A nanobody against a hotdog fold thioesterase

The starting design is a 114-residue nanobody that sits with all three complementarity-determining regions (CDRs) against a largely acidic surface of its target, a hotdog fold thioesterase from an Actinomycetes bacterium. All structures and binding outcomes described here are computed, with no measurement behind them.

Target sequence: MSDEIKKTPRQEDGSFQLDPGHALAAFEWDVIDVEGADWAMEMEVTPKVINSSGALQGGLLATLIDMVAGTALLRGENAYKQTATSEMHVSYLEGARVGPVRALATIVRRGGRSAVVRVDVYDHGADDLHVATSMLTFAARR

Starting nanobody: QVQLVESGGGLVQAEGSLRLSCLVSGDVKNVLSMGWYRQAPGKQREFVARIFSSGSTNYADSVRGRFTISKDNSKKTLYLQMGSLQPEDTAVYYCRLGSFGEYWGQGTQVTVSS

Backbone model:
Amino acid sequence: MSDEIKKTPRQEDGSFQLDPGHALAAFEWDVIDVEGADWAMEMEVTPKVINSSGALQGGLLATLIDMVAGTALLRGENAYKQTATSEMHVSYLEGARVGPVRALATIVRRGGRSAVVRVDVYDHGADDLHVATSMLTFAARR
Amino acid sequence: QVQLVESGGGLVQAEGSLRLSCLVSGDVKNVLSMGWYRQAPGKQREFVARIFSSGSTNYADSVRGRFTISKDNSKKTLYLQMGSLQPEDTAVYYCRLGSFGEYWGQGTQVTVSS
């Protein structure tokens, strides 16, 4: 398809408006407060985001992981001004089939120009089954 | 600067109806969800209803079937239509906006008399 590639609508329009065809428009997710986590998000497991076996698609789970880790570093009194993911390692432990899945970020290190974040993901609807564990490194600027 | 301003609260008799509104002012990027929470005197704040940017909704069991959450993106306004109100629904109702962080309104009082 060589039609002009349409980009996600500009986020400078005063409200969040994703193109209905954009992949992230399928996400039903939110920030949550979980004791013991530096930052946390949850996401519904819907027919729009499952693989052929009925589990949350692994790449979309990685998207949730990256988002929760990155936003953890951009908030609070010690927030970085900018971050970019340099590496992400995800171990997929179990299929997430019920939801909401909850991704809990723990900031392992806030360096001068780098950061390390651990993210653990649980299927809250399946008795908090541990579905993924991960470690991310970021390039960061204060 | 983002501000959430609730309106529409008041005194209503049991079995009555109210519609709450929450006007969002300021520029908010990456809105994930908007929702209503409530806090009765002496109790912890509790979830009432949430609408995702997709339009999908969640409700607390205690209000499912009686309350309807909706939004108007062009007016930057969140609504909560409350029907079949009972004295147990008496609380301060807070608007919440989730956006890789969260914003809260100052609340509007709903009082349901028997």
């Amino acid at each position: 398809m060589s039609d002009e590639i349409k980009k996600t609508p500009r986020q400078e329009d005063g409200s969040f408006q994703l193109d209905p065809g954009h992949a992230l428009a399928a996400f039903e997710w939110d920030v949550i407060d979980v004791e013991g986590a530096d930052w946390a998000m949850e996401m519904e497991v819907t027919p729009k985001v499952i693989n052929s076996s009925g589990a949350l698609q692994g790449g979309l789970l990685a998207t949730l992981i990256d988002m929760v880790a990155g936003t953890a570093l951009l908030r609070g009194e010690n927030a970085y001004k900018q971050t970019a993911t340099s590496e992400m390692h995800v171990s997929y432990l179990e299929g997430a089939r019920v939801g909401p899945v909850r991704a809990l970020a723990t900031i392992v290190r806030r360096g001068g120009r780098s950061a390390v974040v651990r993210v653990d993901v649980y299927d809250h609807g399946a008795d908090d089954l541990h579905v993924a564990t991960s470690m991310l490194t970021f390039a960061a600027r204060r | 600067q983002v501000q959430l301003v609730e309106s529409g609260g008041g005194l209503v008799q049991a079995e009555g109806s109210l519609r709450l509104s929450c006007l969002v002012s300021g520029d908010v990027k990456n809105v994930l969800s908007m929702g209503w929470y409530r806090q009765a005197p002496g109790k912890q704040r509790e979830f009432v209803a949430r609408i995702f940017s997709s339009g999908s909704t969640n409700y607390a069991d205690s209000v499912r079937g009686r309350f309807t959450i909706s939004k108007d993106n062009s007016k930057k306004t969140l609504y909560l239509q409350m029907g079949s109100l009972q004295p147990e629904d008496t609380a301060v109702y807070y608007c919440r906006l989730g956006s890789f962080g969260e914003y809260w309104g100052q609340g509007t009082q709903v009082t349901v008399s028997s």

Residues are numbered sequentially along each chain, not by an antibody scheme. In CDR2, Arg50 forms salt bridges with target Asp30, Glu42 and Glu44, Phe52 lies against target Glu28, Trp29 and Glu44, and Ser54 and Ser56 hydrogen-bond to target Glu28. In CDR1, Val31 rests on target Phe16, Leu32 meets target Trp29 and Asp30, and Ser33 hydrogen-bonds to that aspartate. In CDR3, Arg96 pairs with the same Asp30 and hydrogen-bonds to the backbone of target Val31, while Phe100 contacts target Met41, Met67 and Thr71.

Following K29R+E102V, the nanobody is predicted to bind more strongly than the starting design. Neither original residue has a steady contact, whereas Arg29 in CDR1 forms a salt bridge with target Glu4 and Val102 in CDR3 packs against target Val31. Either contact could contribute, as could removing a negative charge near an acidic target. Both substitutions are carried forward, and this variant becomes the running best.

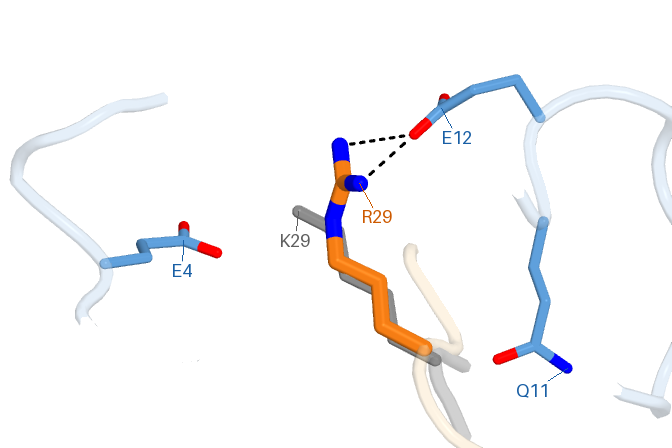
K29R is shown with target Glu4, Gln11 and Glu12, with the old side chain in gray, the new one in orange and target residues in blue. Throughout, dashed lines are the polar contacts of just the one model drawn; the text follows the consensus of the predictions, so the two can differ.

Taken alone, R96M is expected to bind far less tightly than the running best. Methionine can reproduce neither the arginine's salt bridge to target Asp30 nor its hydrogen bond to the backbone of target Val31. No reliable pose emerges, which suggests that these interactions anchor the interface, and Arg96 stays.

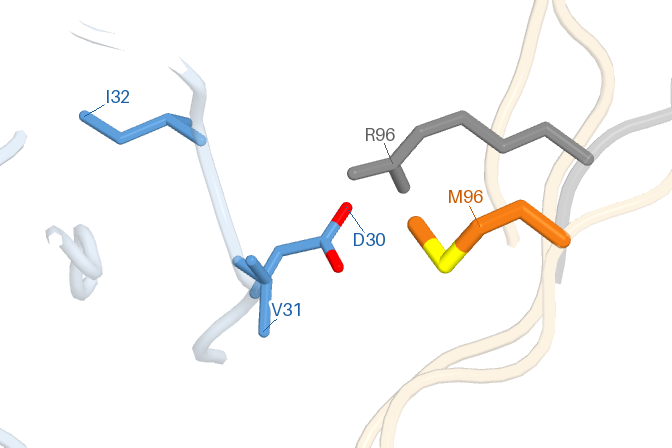
R96M is shown with target Asp30, Val31 and Ile32.

F100E is neutral for predicted binding. The CDR3 phenylalanine rests on target Met67 in the running best, while the glutamate only grazes target Trp39, Thr71 and Arg75. The aromatic contact therefore seems to contribute little, and the running best is unchanged.

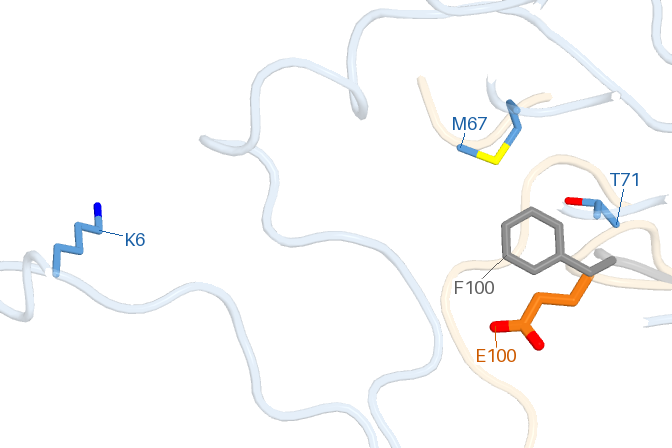
F100E is shown with target Lys6, Met67 and Thr71.

For V31A+S54Y, the prediction is weaker binding. The smaller Ala31 in CDR1 loses contact with target Phe16. Tyr54 in CDR2 gives up the serine's hydrogen bond to target Glu28 and lies instead against target Leu18, His22, Leu24 and Ala25. The new packing apparently fails to repay the losses, although their separate costs are unknown, and neither substitution is kept.

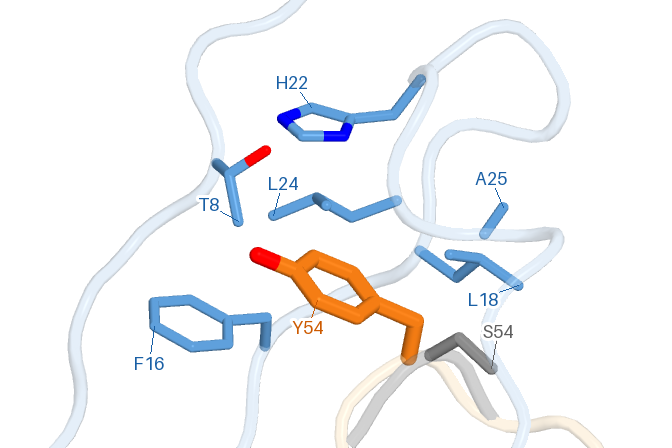
S54Y is shown with target Thr8, Phe16, Leu18, His22, Leu24 and Ala25, with the old binder laid onto the new pose.

Following S33G+F52L, modelled binding is weaker than that of the running best. Binder Gly33 hydrogen-bonds to target Asp30 through its backbone but lacks the serine's packing. Binder Leu52 touches target Glu28 and Asp30, losing the ring's contacts with target Trp29 and Glu44. Reduced packing or a more flexible CDR1 could be responsible, and the pair is set aside.

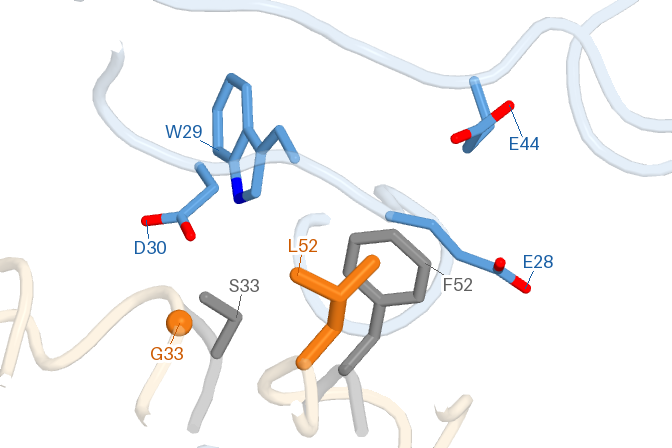
F52L and S33G are shown with target Glu28, Trp29, Asp30 and Glu44.

The G55Q+S99I variant is expected to bind far less tightly than the running best. Position 55 in CDR2 has no steady contact before or after, and Ile99 in CDR3 loses the serine's glancing contact with target Val31. Binder Phe100 also leaves target Met67, but F100E loses that contact without penalty. The contacts do not explain so large a decline, and both substitutions are dropped.

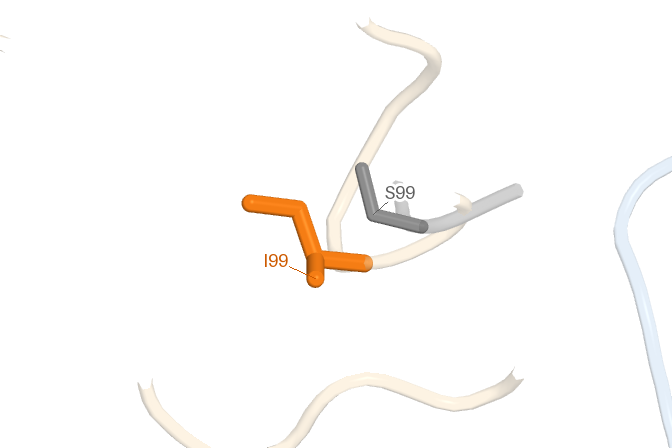
S99I is shown with no target residue close enough to be drawn.

S56D+F100I is neutral for computed binding. In CDR2, Asp56 replaces a hydrogen bond to target Glu28 with a close approach of like charges, but gains a salt bridge to target Lys48. Binder Ile100 meets target Leu74 in place of Met67. Elsewhere, binder Ser54 gains contacts with target Ala25 and Ala26, while binder Val102 leaves target Val31. Gains and losses plausibly cancel, and the pair is not retained.

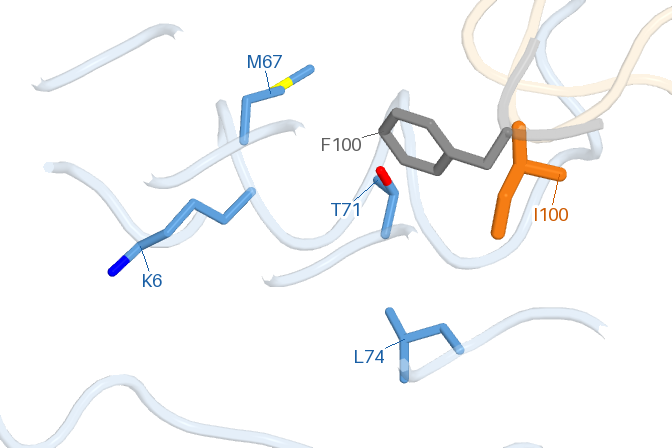
F100I is shown with target Lys6, Met67, Thr71 and Leu74.

For F52L+R96T, the prediction is much weaker binding. The nanobody loses both the ring that covers target Glu28, Trp29 and Glu44 and the charge that pairs with target Asp30, and it cannot be placed with confidence. By analogy with R96M, losing the arginine may be sufficient, although Leu52 could add to the cost. Neither substitution is kept.

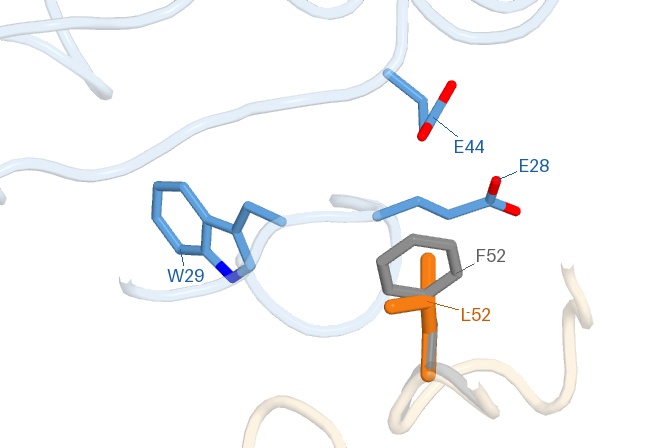
F52L is shown with target Glu28, Trp29 and Glu44, with the variant laid onto the earlier design's pose.

Following S53Y+S99L, the nanobody is predicted to bind far more weakly. In CDR2, Ser53 touches only target Gln17, whereas Tyr53 also reaches target Leu18 and Ala25 and hydrogen-bonds to the backbone of target Leu18 and Asp19. Binder Leu99, like the serine, merely brushes target Val31. Binder Val31 loses target Phe16, which binder Lys71 now meets, and binder Phe100 loses target Met67. The added bulk may disturb how the loops sit, and the parallel with G55Q+S99I casts suspicion on position 99 without isolating it. The running best stands.

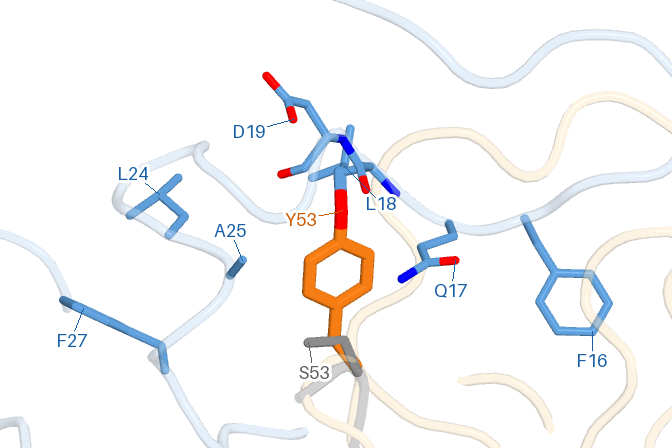
S53Y is shown with target Phe16, Gln17, Leu18, Asp19, Leu24, Ala25 and Phe27.

Taken alone, F100D is expected to bind about as tightly as the running best. The aspartate exchanges packing against target Met67 for marginal contact with target Trp39 and Arg75, and binder Ser54 loses its hydrogen bond to target Glu28. The substitution is not kept, but it again suggests that this CDR3 ring is dispensable.

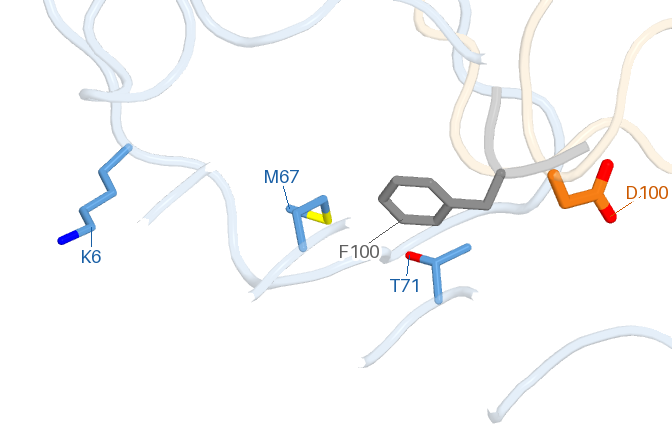
F100D is shown with target Lys6, Met67 and Thr71.

S54T is favorable for predicted binding. Threonine preserves the CDR2 serine's hydrogen bond and packing with target Glu28 and adds contacts with target Ala26 and Phe27. Its extra methyl group probably fills a small space beside this target loop while leaving the hydroxyl in place, which tyrosine cannot do. This variant becomes the running best.

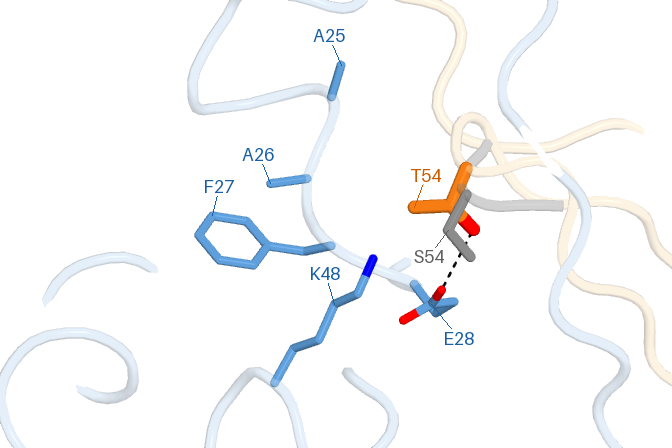
S54T is shown with target Ala25, Ala26, Phe27, Glu28 and Lys48.

For S56N+L97I, computed binding is about the same. Binder Asn56 hydrogen-bonds to and lies against target Glu28 just as the serine does, consistent with either neutral donor serving here. Position 97 in CDR3 has no steady contact with either side chain. The pair is not carried forward.

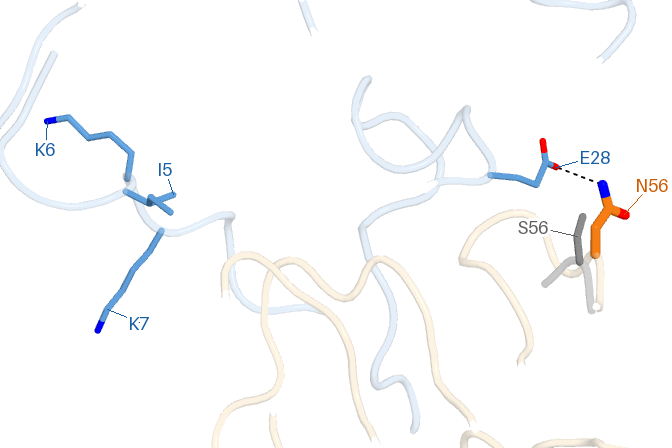
S56N is shown with target Ile5, Lys6, Lys7 and Glu28.

Following T54E+G55K, modelled binding is far weaker. Binder Glu54 loses all the threonine's contacts with target Ala26, Phe27 and Glu28 and only skims target Pro20. Binder Lys55 finds no steady partner, and binder Phe52 loses target Glu44. Repulsion between the new glutamate and target Glu28 is a plausible cause, but the loop may also need its glycine, which G55Q+S99I likewise removes. Both substitutions are discarded.

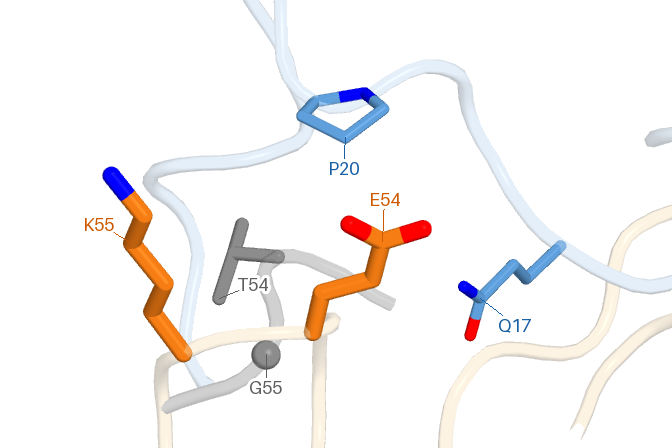
T54E and G55K are shown with target Gln17 and Pro20, with the old binder laid onto the new pose.

Taken alone, S33A is expected to bind about as tightly as the running best. Alanine gives up the CDR1 serine's hydrogen bond to target Asp30 but still packs against it, so the hydroxyl appears unnecessary. The running best is unchanged.

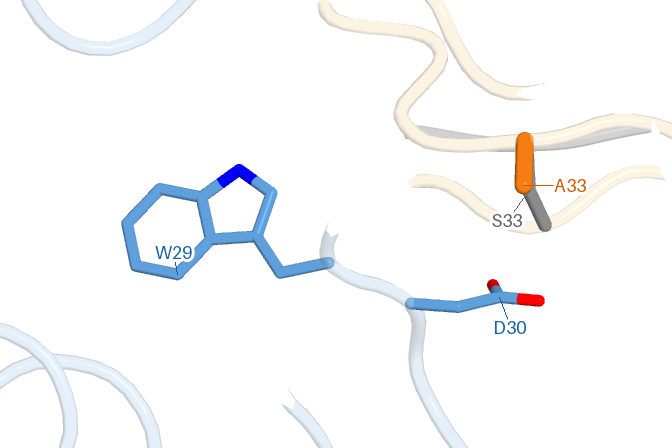
S33A is shown with target Trp29 and Asp30.

S33D+F100I is strongly unfavorable for predicted binding. Beforehand, binder Ser33 hydrogen-bonds to target Asp30 and binder Phe100 contacts target Met67 and Thr71; afterward, no dependable pose is found. Because Ile100 is tolerated alongside S56D, the likelier cause is a carboxylate placed directly against target Asp30. Neither substitution is retained.

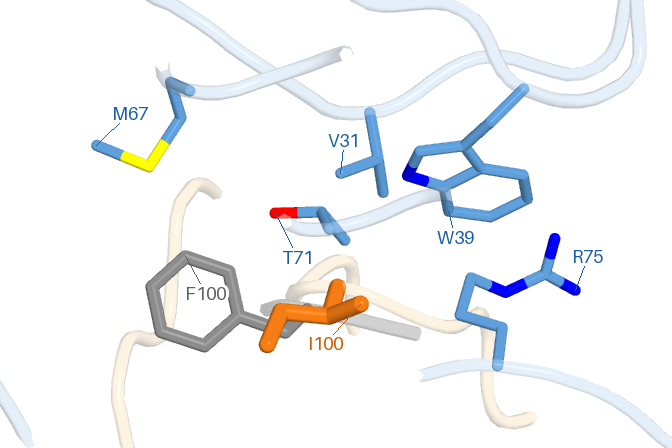
F100I is shown with target Val31, Trp39, Met67, Thr71 and Arg75, with the variant laid onto the earlier design's pose.

For S33A+S53A, the prediction is stronger binding. Binder Ala33 again packs against target Asp30 without the hydrogen bond. Binder Ser53 lightly touches target Gln17, Leu24, Ala25 and Phe27, while Ala53 brushes only Gln17. Since S33A alone is neutral, the gain appears to depend on S53A, by itself or in combination. The contacts do not explain it, though removing an unpaired hydroxyl might lower the cost of shedding water. Both substitutions are kept.

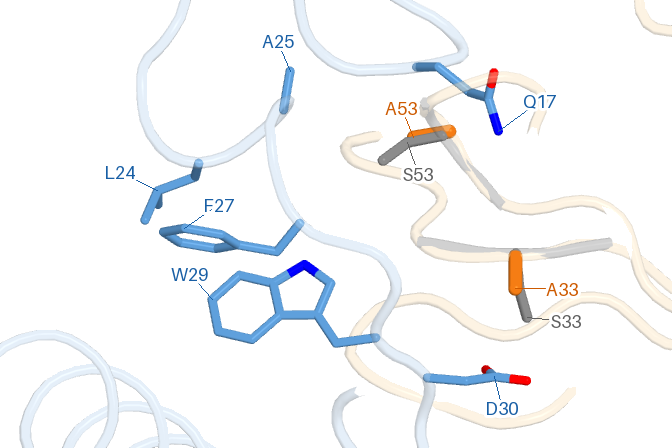
S33A and S53A are shown with target Gln17, Leu24, Ala25, Phe27, Trp29 and Asp30.

The best design overall is therefore K29R+S33A+S53A+S54T+E102V. Its interface is modelled with confidence, and it is predicted to bind far better than the starting design.

Final nanobody: QVQLVESGGGLVQAEGSLRLSCLVSGDVRNVLAMGWYRQAPGKQREFVARIFATGSTNYADSVRGRFTISKDNSKKTLYLQMGSLQPEDTAVYYCRLGSFGVYWGQGTQVTVSS

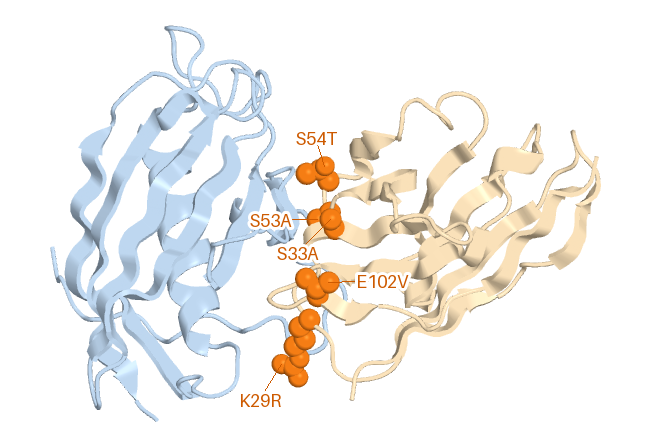
The whole final complex is shown with the target in pale blue, the binder in pale orange and the side chains that differ from the start as orange spheres.

The predictions favor a binder that meets the target's Glu28, Asp30, Glu42 and Glu44 with positive charges and neutral hydrogen-bond donors. Binder Arg96 is the clearest requirement, and Arg50 appears central from its salt bridges, although it is never varied. Binder Phe52 and Val31 seem worth preserving, though each is replaced only in paired substitutions. In the final model, binder Val31 joins Val24, Val28, Met34 and Leu97 in hydrophobic packing around target Phe16. Beside target Glu28, the favored binder residues are threonine at 54 and serine or asparagine at 56. Alanines at binder positions 33 and 53 are favored together, as are Arg29 and Val102, whereas position 100 tolerates aromatic and acidic side chains alike.

The predictions disfavor removing binder Arg96. On the less direct evidence of paired substitutions, they also disfavor acidic residues at binder positions 33 and 54, bulky ones at 53, 54 and 99, and replacement of Gly55.